Client: Which surface of the target does this nanobody cover?

Consultant: A hydrophobic helical patch and the neighbouring loops of a SWIM-type domain-containing protein from an uncultured Caudovirales phage. All structures and outcomes here are computed predictions, not measurements.

Client: The target is: MKDVTMGIEWRTVQLFLEVDGVCEVEIDADNNSKVRCTCKSFSTVARCKHVKHVKKSMSENGGNYSISIPENVDEEEAFAAMGDTKLFRDFIIKYGKVEVLD

The starting nanobody, numbered sequentially, is: QVQLQESGGGLVQPGGSLRLSCAASGSTFSLNIMGWYRQAPGKQRELVAAISIGGRTYYADSVKGRFTISRDNAKNTVYLQMNSLKPEDTAVYYCTAFVLGRAIFYWGQGTQVTVSS

Co-folded model of the target and the binder:
């Protein structure tokens, strides 16, 4: 469920596989300043290993999060994803690497 | 490592024109798509126009027929020609580059465009 608290538009940037399903980490699409996760831990205490991992990667990459995707993806899908966070989520689900944290 | 430097913003009267430029430096990989977002006060950032390295373009409906995007691949520079400007076009315009192999956006610092009535 997407949280639109304070008018934030969320962009899904990483999927994580867990025993009880897939978790999504989302970043504030406007400025990368806020990070959240769909997992139970985050919904309960606003902290989780997934957000910690993503924030660490962002701090090492100038505030950006990078996901490996194929270079040969469809440009029309990329254009659509750039303009709409729901389409961006579909793009990441289709092309992005699902990670497993220890 | 990629730096995007915008220029060309300013104050203009309704019906006027501006040309924005954005030069990219520091890249060791292809900037597959370059483009422009804008953000007006109290609104979310919106994609205004984008252009692929191969020349395909996208325009938001609100700017079609008034704005033209182009790029010079040799200079890694993207341009936005903005004609028939309206007060509703007032915003900070951000240059962006999207790298498909990394699913990542690079952003410039933004340049203010103000259309005063």
């Amino acid at each position: 469920m997407k949280d639109v608290t304070m008018g934030i538009e969320w962009r899904t940037v990483q999927l994580f596989l867990e025993v009880d399903g897939v978790c999504e980490v989302e970043i504030d699409a406007d400025n990368n300043s806020k990070v959240r996760c769909t997992c139970k831990s985050f919904s309960t205490v606003a902290r989780c290993k997934h957000v910690k991992h993503v924030k660490k990667s962002m701090s090492e990459n100038g505030g950006n999060y990078s996901i490996s995707i194929p270079e040969n993806v469809d440009e029309e899908e990329a254009f659509a994803a750039m303009g709409d966070t729901k389409l961006f989520r579909d793009f990441i689900i289709k092309y992005g690497k699902v990670e497993v944290l220890d | 490592q990629v730096q995007l430097q915008e220029s060309g913003g300013g104050l203009v009267q309704p019906g006027g024109s501006l040309r924005l430029s954005c030069a990219a430096s520091g890249s060791t990989f292809s900037l597959n798509i370059m483009g422009w977002y804008r953000q007006a006060p109290g609104k979310q950032r919106e994609l205004v126009a984008a252009i692929s390295i191969g020349g395909r373009t996208y325009y938001a409906d609100s700017v079609k027929g008034r704005f033209t995007i182009s790029r010079d691949n040799a200079k890694n520079t993207v341009y936005l020609q903005m004609n028939s400007l309206k007060p509703e076009d007032t915003a900070v315009y951000y240059c962006t580059a999207f790298v498909l192999g990394r699913a990542i956006f690079y952003w410039g610092q933004g340049t203010q465009v103000t259309v005063s009535s």

What does Phe29→Ser do? This binder CDR1 residue has no lasting target contact.

Consultant: The design ranks far higher and becomes the running best. Ser29 makes no stable contact either, so the effect seems indirect: binder Arg45 gains a salt bridge to target Asp30, and binder Leu100 reaches target Phe91.

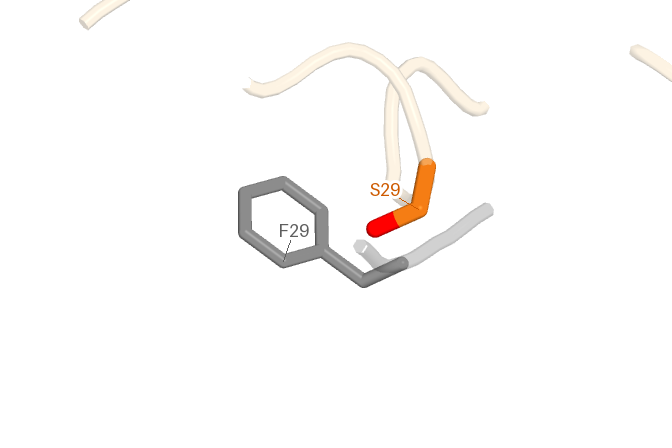
Phe29→Ser, with no target residue nearby; close-ups show old side chains gray, new ones orange and target residues blue. These views use one predicted model apiece and draw its polar contacts as dashes; a bond that most other predictions lack is treated as absent in the text.

Client: And Gly54→Ser/Leu100→Ile/Arg102→Glu? Gly54 has no partner. In CDR3, Leu100 touches target Val73 and Phe91, while Arg102 meets target Ser66 and Ile67's backbone.

Consultant: It ranks far lower. Ser54 hydrogen-bonds to target Glu75, Ile100 trades Phe91 for target Ala78, and Glu102 keeps the backbone bond. Losing the loop's positive charge near an acidic surface may hurt, but no substitution is isolated.

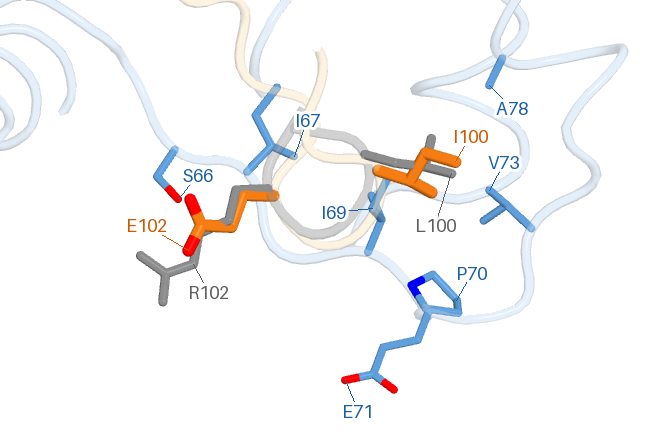
Leu100→Ile/Arg102→Glu beside target Ser66, Ile67, Val73 and Ala78.

Client: What about Arg56→Lys/Phe98→Leu/Leu100→Gly? Arg56 contacts target Glu75, Glu76 and Phe79; Phe98, target Met82 and Phe88; Leu100, target Val73 and Phe91.

Consultant: This ranks much worse. Lys56 preserves a salt bridge to Glu76, but Leu98 and Gly100 only graze the target. Lost hydrophobic packing in CDR3 is the likely cost.

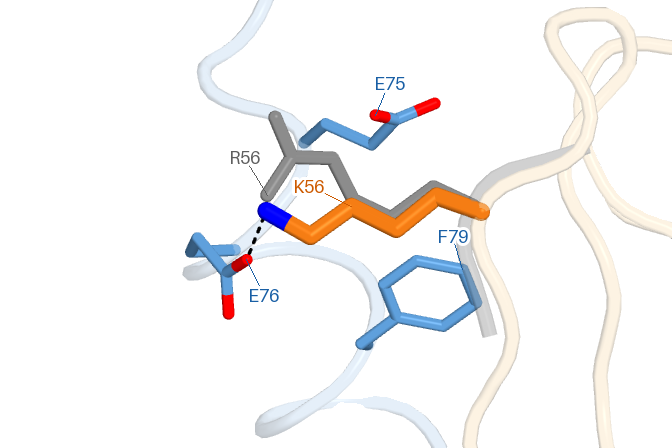
Arg56→Lys beside target Glu75, Glu76 and Phe79.

Client: Thr96→His/Phe98→Ile/Phe105→Gln? In CDR3, Thr96 brushes target Met82, both phenylalanines cover target Met82 and Phe88, and Phe105 also meets target Arg11.

Consultant: The design ranks far lower and cannot be placed reliably on the target. Removing both rings plausibly strips the interface's hydrophobic centre.

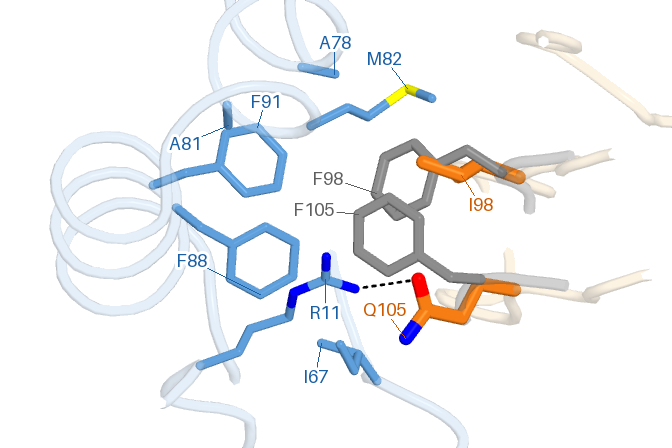
Phe98→Ile/Phe105→Gln near target Arg11, Met82 and Phe88.

Client: How about Ala50→Tyr/Phe98→Trp? Ala50, in CDR2, lies against target Phe79, and Phe98 against target Met82 and Phe88.

Consultant: It ranks far worse, with an uncertain binding orientation. Either larger side chain could crowd the helical patch.

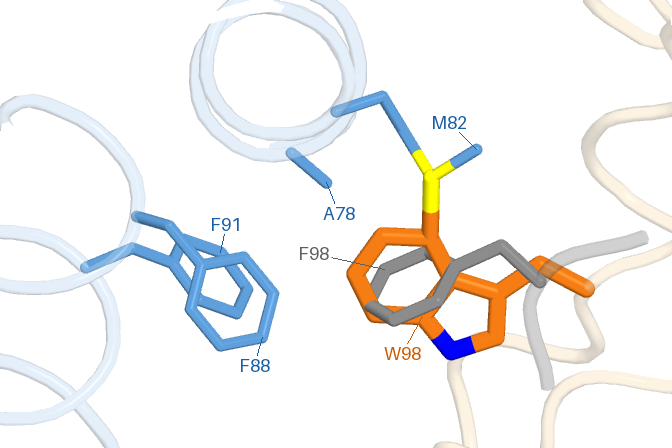
Phe98→Trp among target Ala78, Met82, Phe88 and Phe91.

Client: And Arg102→Met alone? The arginine rests on target Ser66 and pairs with target Ile67's backbone.

Consultant: That ranks much lower. Met102 keeps the backbone bond but leaves Ser66, and binder Leu100 loses target Phe91. Lost packing or the loop's lost positive charge could be responsible.

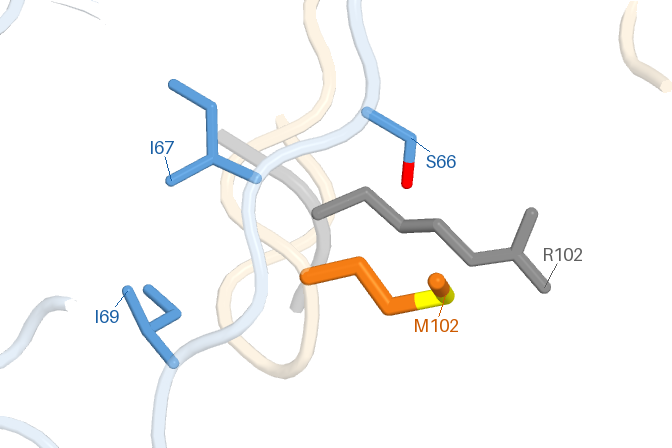
Arg102→Met beside target Ser66, Ile67 and Ile69.

Client: Ala50→Phe/Gly101→Trp/Tyr106→Glu? Ala50 touches target Phe79, Gly101 pairs backbones with target Ile69, and Tyr106 skims target Asn64.

Consultant: The combination ranks far worse. With no dependable placement, contacts cannot explain it, though a ring at binder position 50 is again a suspect.

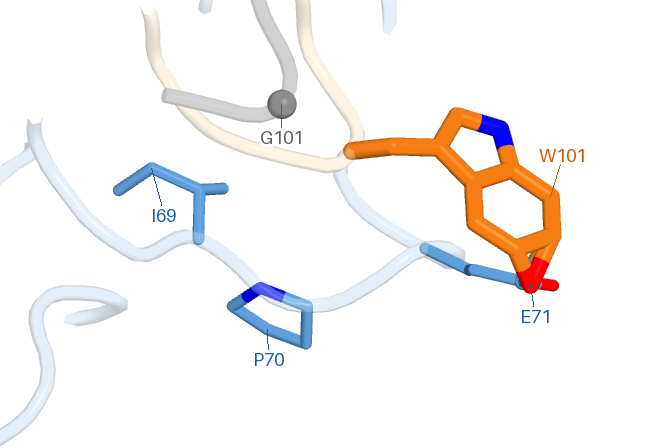
Gly101→Trp beside target Ile69, Pro70 and Glu71.

Client: What of Tyr58→Phe/Phe105→Leu? Tyr58, in CDR2, leans on target Phe79, and Phe105 on target Arg11, Met82 and Phe88.

Consultant: It ranks lower. Both replacements keep those partners, so the contacts say little. Leucine may fill the space less fully, or the tyrosine hydroxyl may matter.

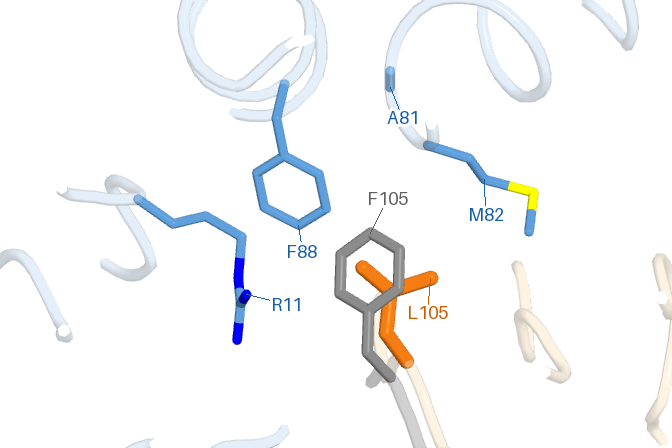
Phe105→Leu against target Arg11, Met82 and Phe88.

Client: Arg56→Ser by itself? This CDR2 arginine lies across target Glu75 and Phe79 and forms a salt bridge with target Glu76.

Consultant: The ranking is essentially unchanged, so the running best still carries only Phe29→Ser. Ser56 keeps Phe79 and hydrogen-bonds to Glu75, perhaps offsetting the lost bridge.

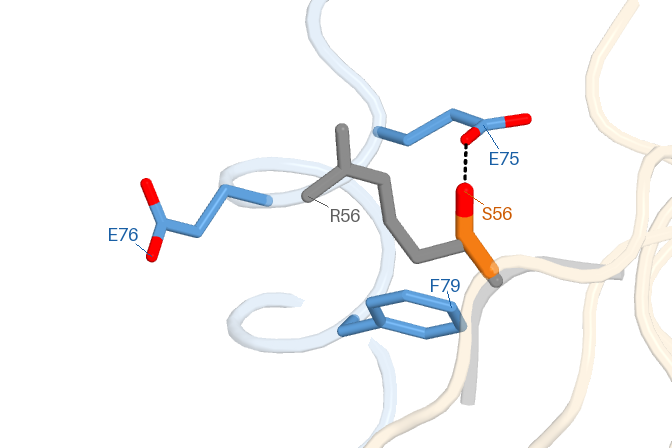
Arg56→Ser beside target Glu75, Glu76 and Phe79.

Client: And Phe98→Tyr, where the ring sits on target Met82 and Phe88?

Consultant: With just one added hydroxyl, the design ranks far lower and has no trustworthy placement. The site probably cannot accommodate a buried polar group, which gives up water and needs a hydrogen-bond partner.

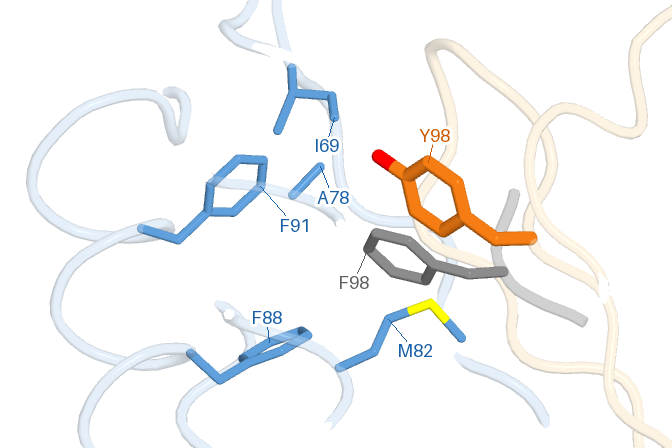
Phe98→Tyr among target Ala78, Met82, Phe88 and Phe91.

Client: Ile33→Pro/Thr96→Gln? Ile33, in CDR1, contacts target Phe79 and Met82; Thr96 just reaches the latter.

Consultant: This pair ranks much worse, and the complex is uncertain. Proline could distort the backbone and sacrifice packing, though glutamine may contribute.

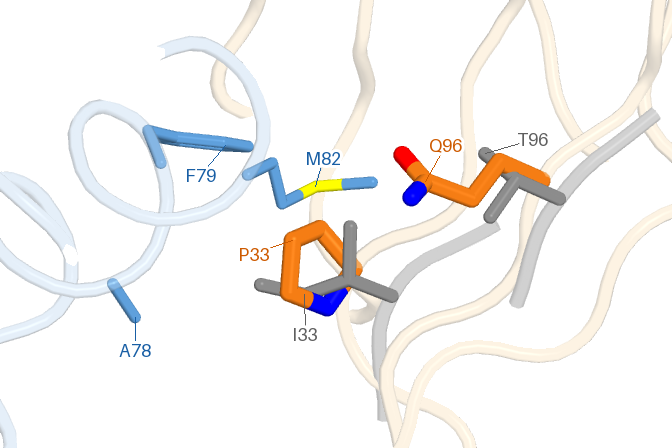
Ile33→Pro/Thr96→Gln near target Ala78, Phe79 and Met82.

Client: What about Phe98→Ile/Phe105→Leu? Both rings touch target Met82 and Phe88, and Phe105 also target Arg11.

Consultant: It ranks far lower. Ile98 loses Phe88, Leu105 loses Met82, and the backbone bond to target Ile67 shifts from binder Arg102 to Ala103. Hydrophobicity without the rings' size and shape appears insufficient.

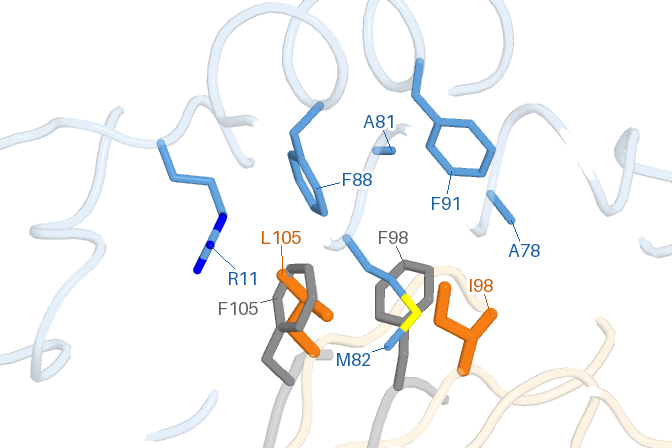
Phe98→Ile/Phe105→Leu near target Arg11, Met82 and Phe88.

Client: Ile53→Lys/Arg56→Ser/Gly101→Arg? Ile53 has no regular partner, Arg56 meets target Glu75, Glu76 and Phe79, and Gly101 bonds to target Ile69's backbone.

Consultant: This design ranks higher, and all three substitutions enter the running best. Lys53 stays free, and Ser56 hydrogen-bonds to Glu75. Arg101 keeps the backbone pairing, adding another hydrogen bond to Ile69 and a salt bridge to target Glu71. Since Ser56 alone is neutral, Arg101 is the likeliest contributor, though it is not isolated.

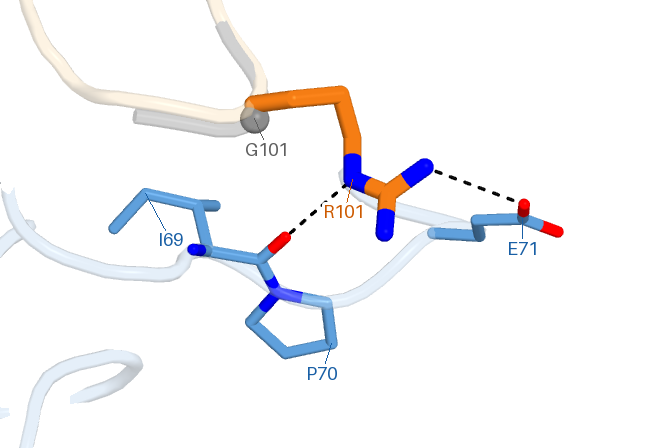
Gly101→Arg beside target Ile69, Pro70 and Glu71.

Client: And Leu100→Ile/Arg102→Glu on that background? Leu100 now touches target Val73, Ala78 and Phe91; Arg102 pairs with target Ile67.

Consultant: It ranks better and takes over as the running best. Ile100 retains Val73 and Ala78, while Glu102 keeps the pairing and hydrogen-bonds to target Ser66. The same pair ranks far lower alongside Gly54→Ser, so context matters: binder Arg101 may now supply the loop's positive charge, or Ser54 may be the earlier problem.

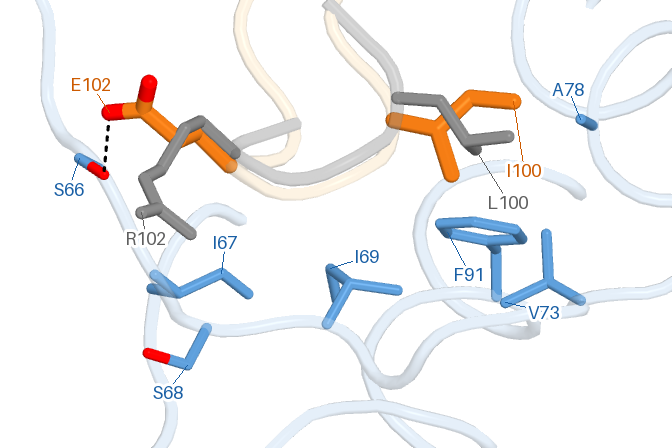
Leu100→Ile/Arg102→Glu beside target Ser66, Ile67, Val73 and Phe91.

Client: Thr57→Leu/Tyr58→Leu? Thr57 grazes target Phe79, and Tyr58 rests against it.

Consultant: That ranks worse. The leucines make similar contacts, but an aromatic ring at binder position 58 may suit Phe79 better.

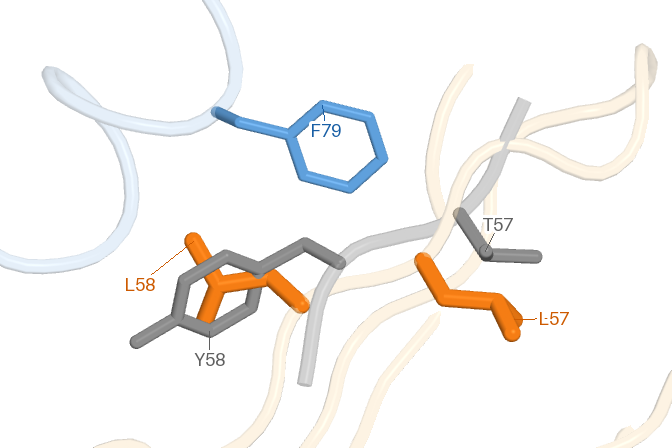
Thr57→Leu/Tyr58→Leu beside target Phe79.

Client: And Ser56→Tyr/Tyr58→Val/Phe105→Val? Ser56 bonds to target Glu75 and, like Tyr58, touches target Phe79. Phe105 covers target Arg11, Met82 and Phe88.

Consultant: The design ranks lower. Tyr56 and Val58 keep Phe79, but the Glu75 bond disappears, Val105 hardly reaches the target, and binder Tyr37 and Leu47 lose Met82. Looser packing there probably contributes.

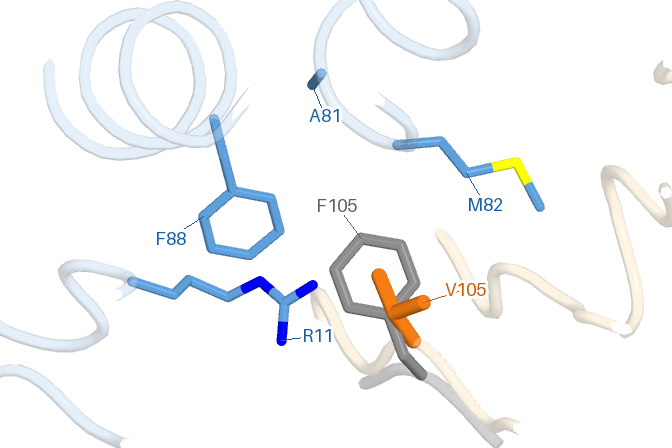
Phe105→Val near target Arg11, Met82 and Phe88.

Client: Which design is best overall?

Consultant: The one carrying Phe29→Ser/Ile53→Lys/Arg56→Ser/Leu100→Ile/Gly101→Arg/Arg102→Glu. It ranks far higher than the start, with a confidently predicted interface.

Its sequence is: QVQLQESGGGLVQPGGSLRLSCAASGSTSSLNIMGWYRQAPGKQRELVAAISKGGSTYYADSVKGRFTISRDNAKNTVYLQMNSLKPEDTAVYYCTAFVIREAIFYWGQGTQVTVSS

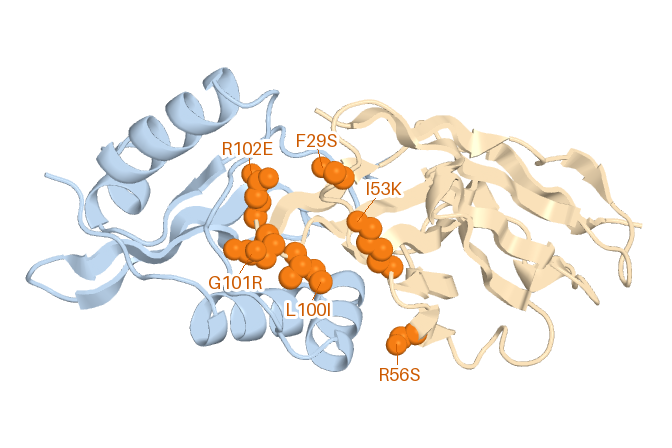
The final complex, target pale blue and binder pale orange, with substituted side chains as orange spheres.

Client: So what does this target want from a binder?

Consultant: The predictions favor a closely fitted hydrophobic centre: binder Phe98 and Phe105 over target Met82 and Phe88, with binder Ile33, a small Ala50 and an aromatic Tyr58 around target Phe79. From the framework, Tyr37 hydrogen-bonds to target Met82's backbone, and Arg45 forms a salt bridge with target Asp30.

Around that centre, they favor binder Ile100 on target Val73, CDR3 backbone pairing with target Ile67 and Ile69, and matched polar groups: binder Arg101 for target Glu71, binder Ser56 for target Glu75 and, in this background, binder Glu102 for target Ser66. Away from the interface, serine is preferred to phenylalanine at binder position 29.

They argue against replacing binder Phe98, even with tyrosine, or leaving the CDR3 tip without an arginine. Smaller residues at binder positions 58 and 105, rings at 50 and proline at 33 also look unfavorable, although that evidence comes only from combined substitutions.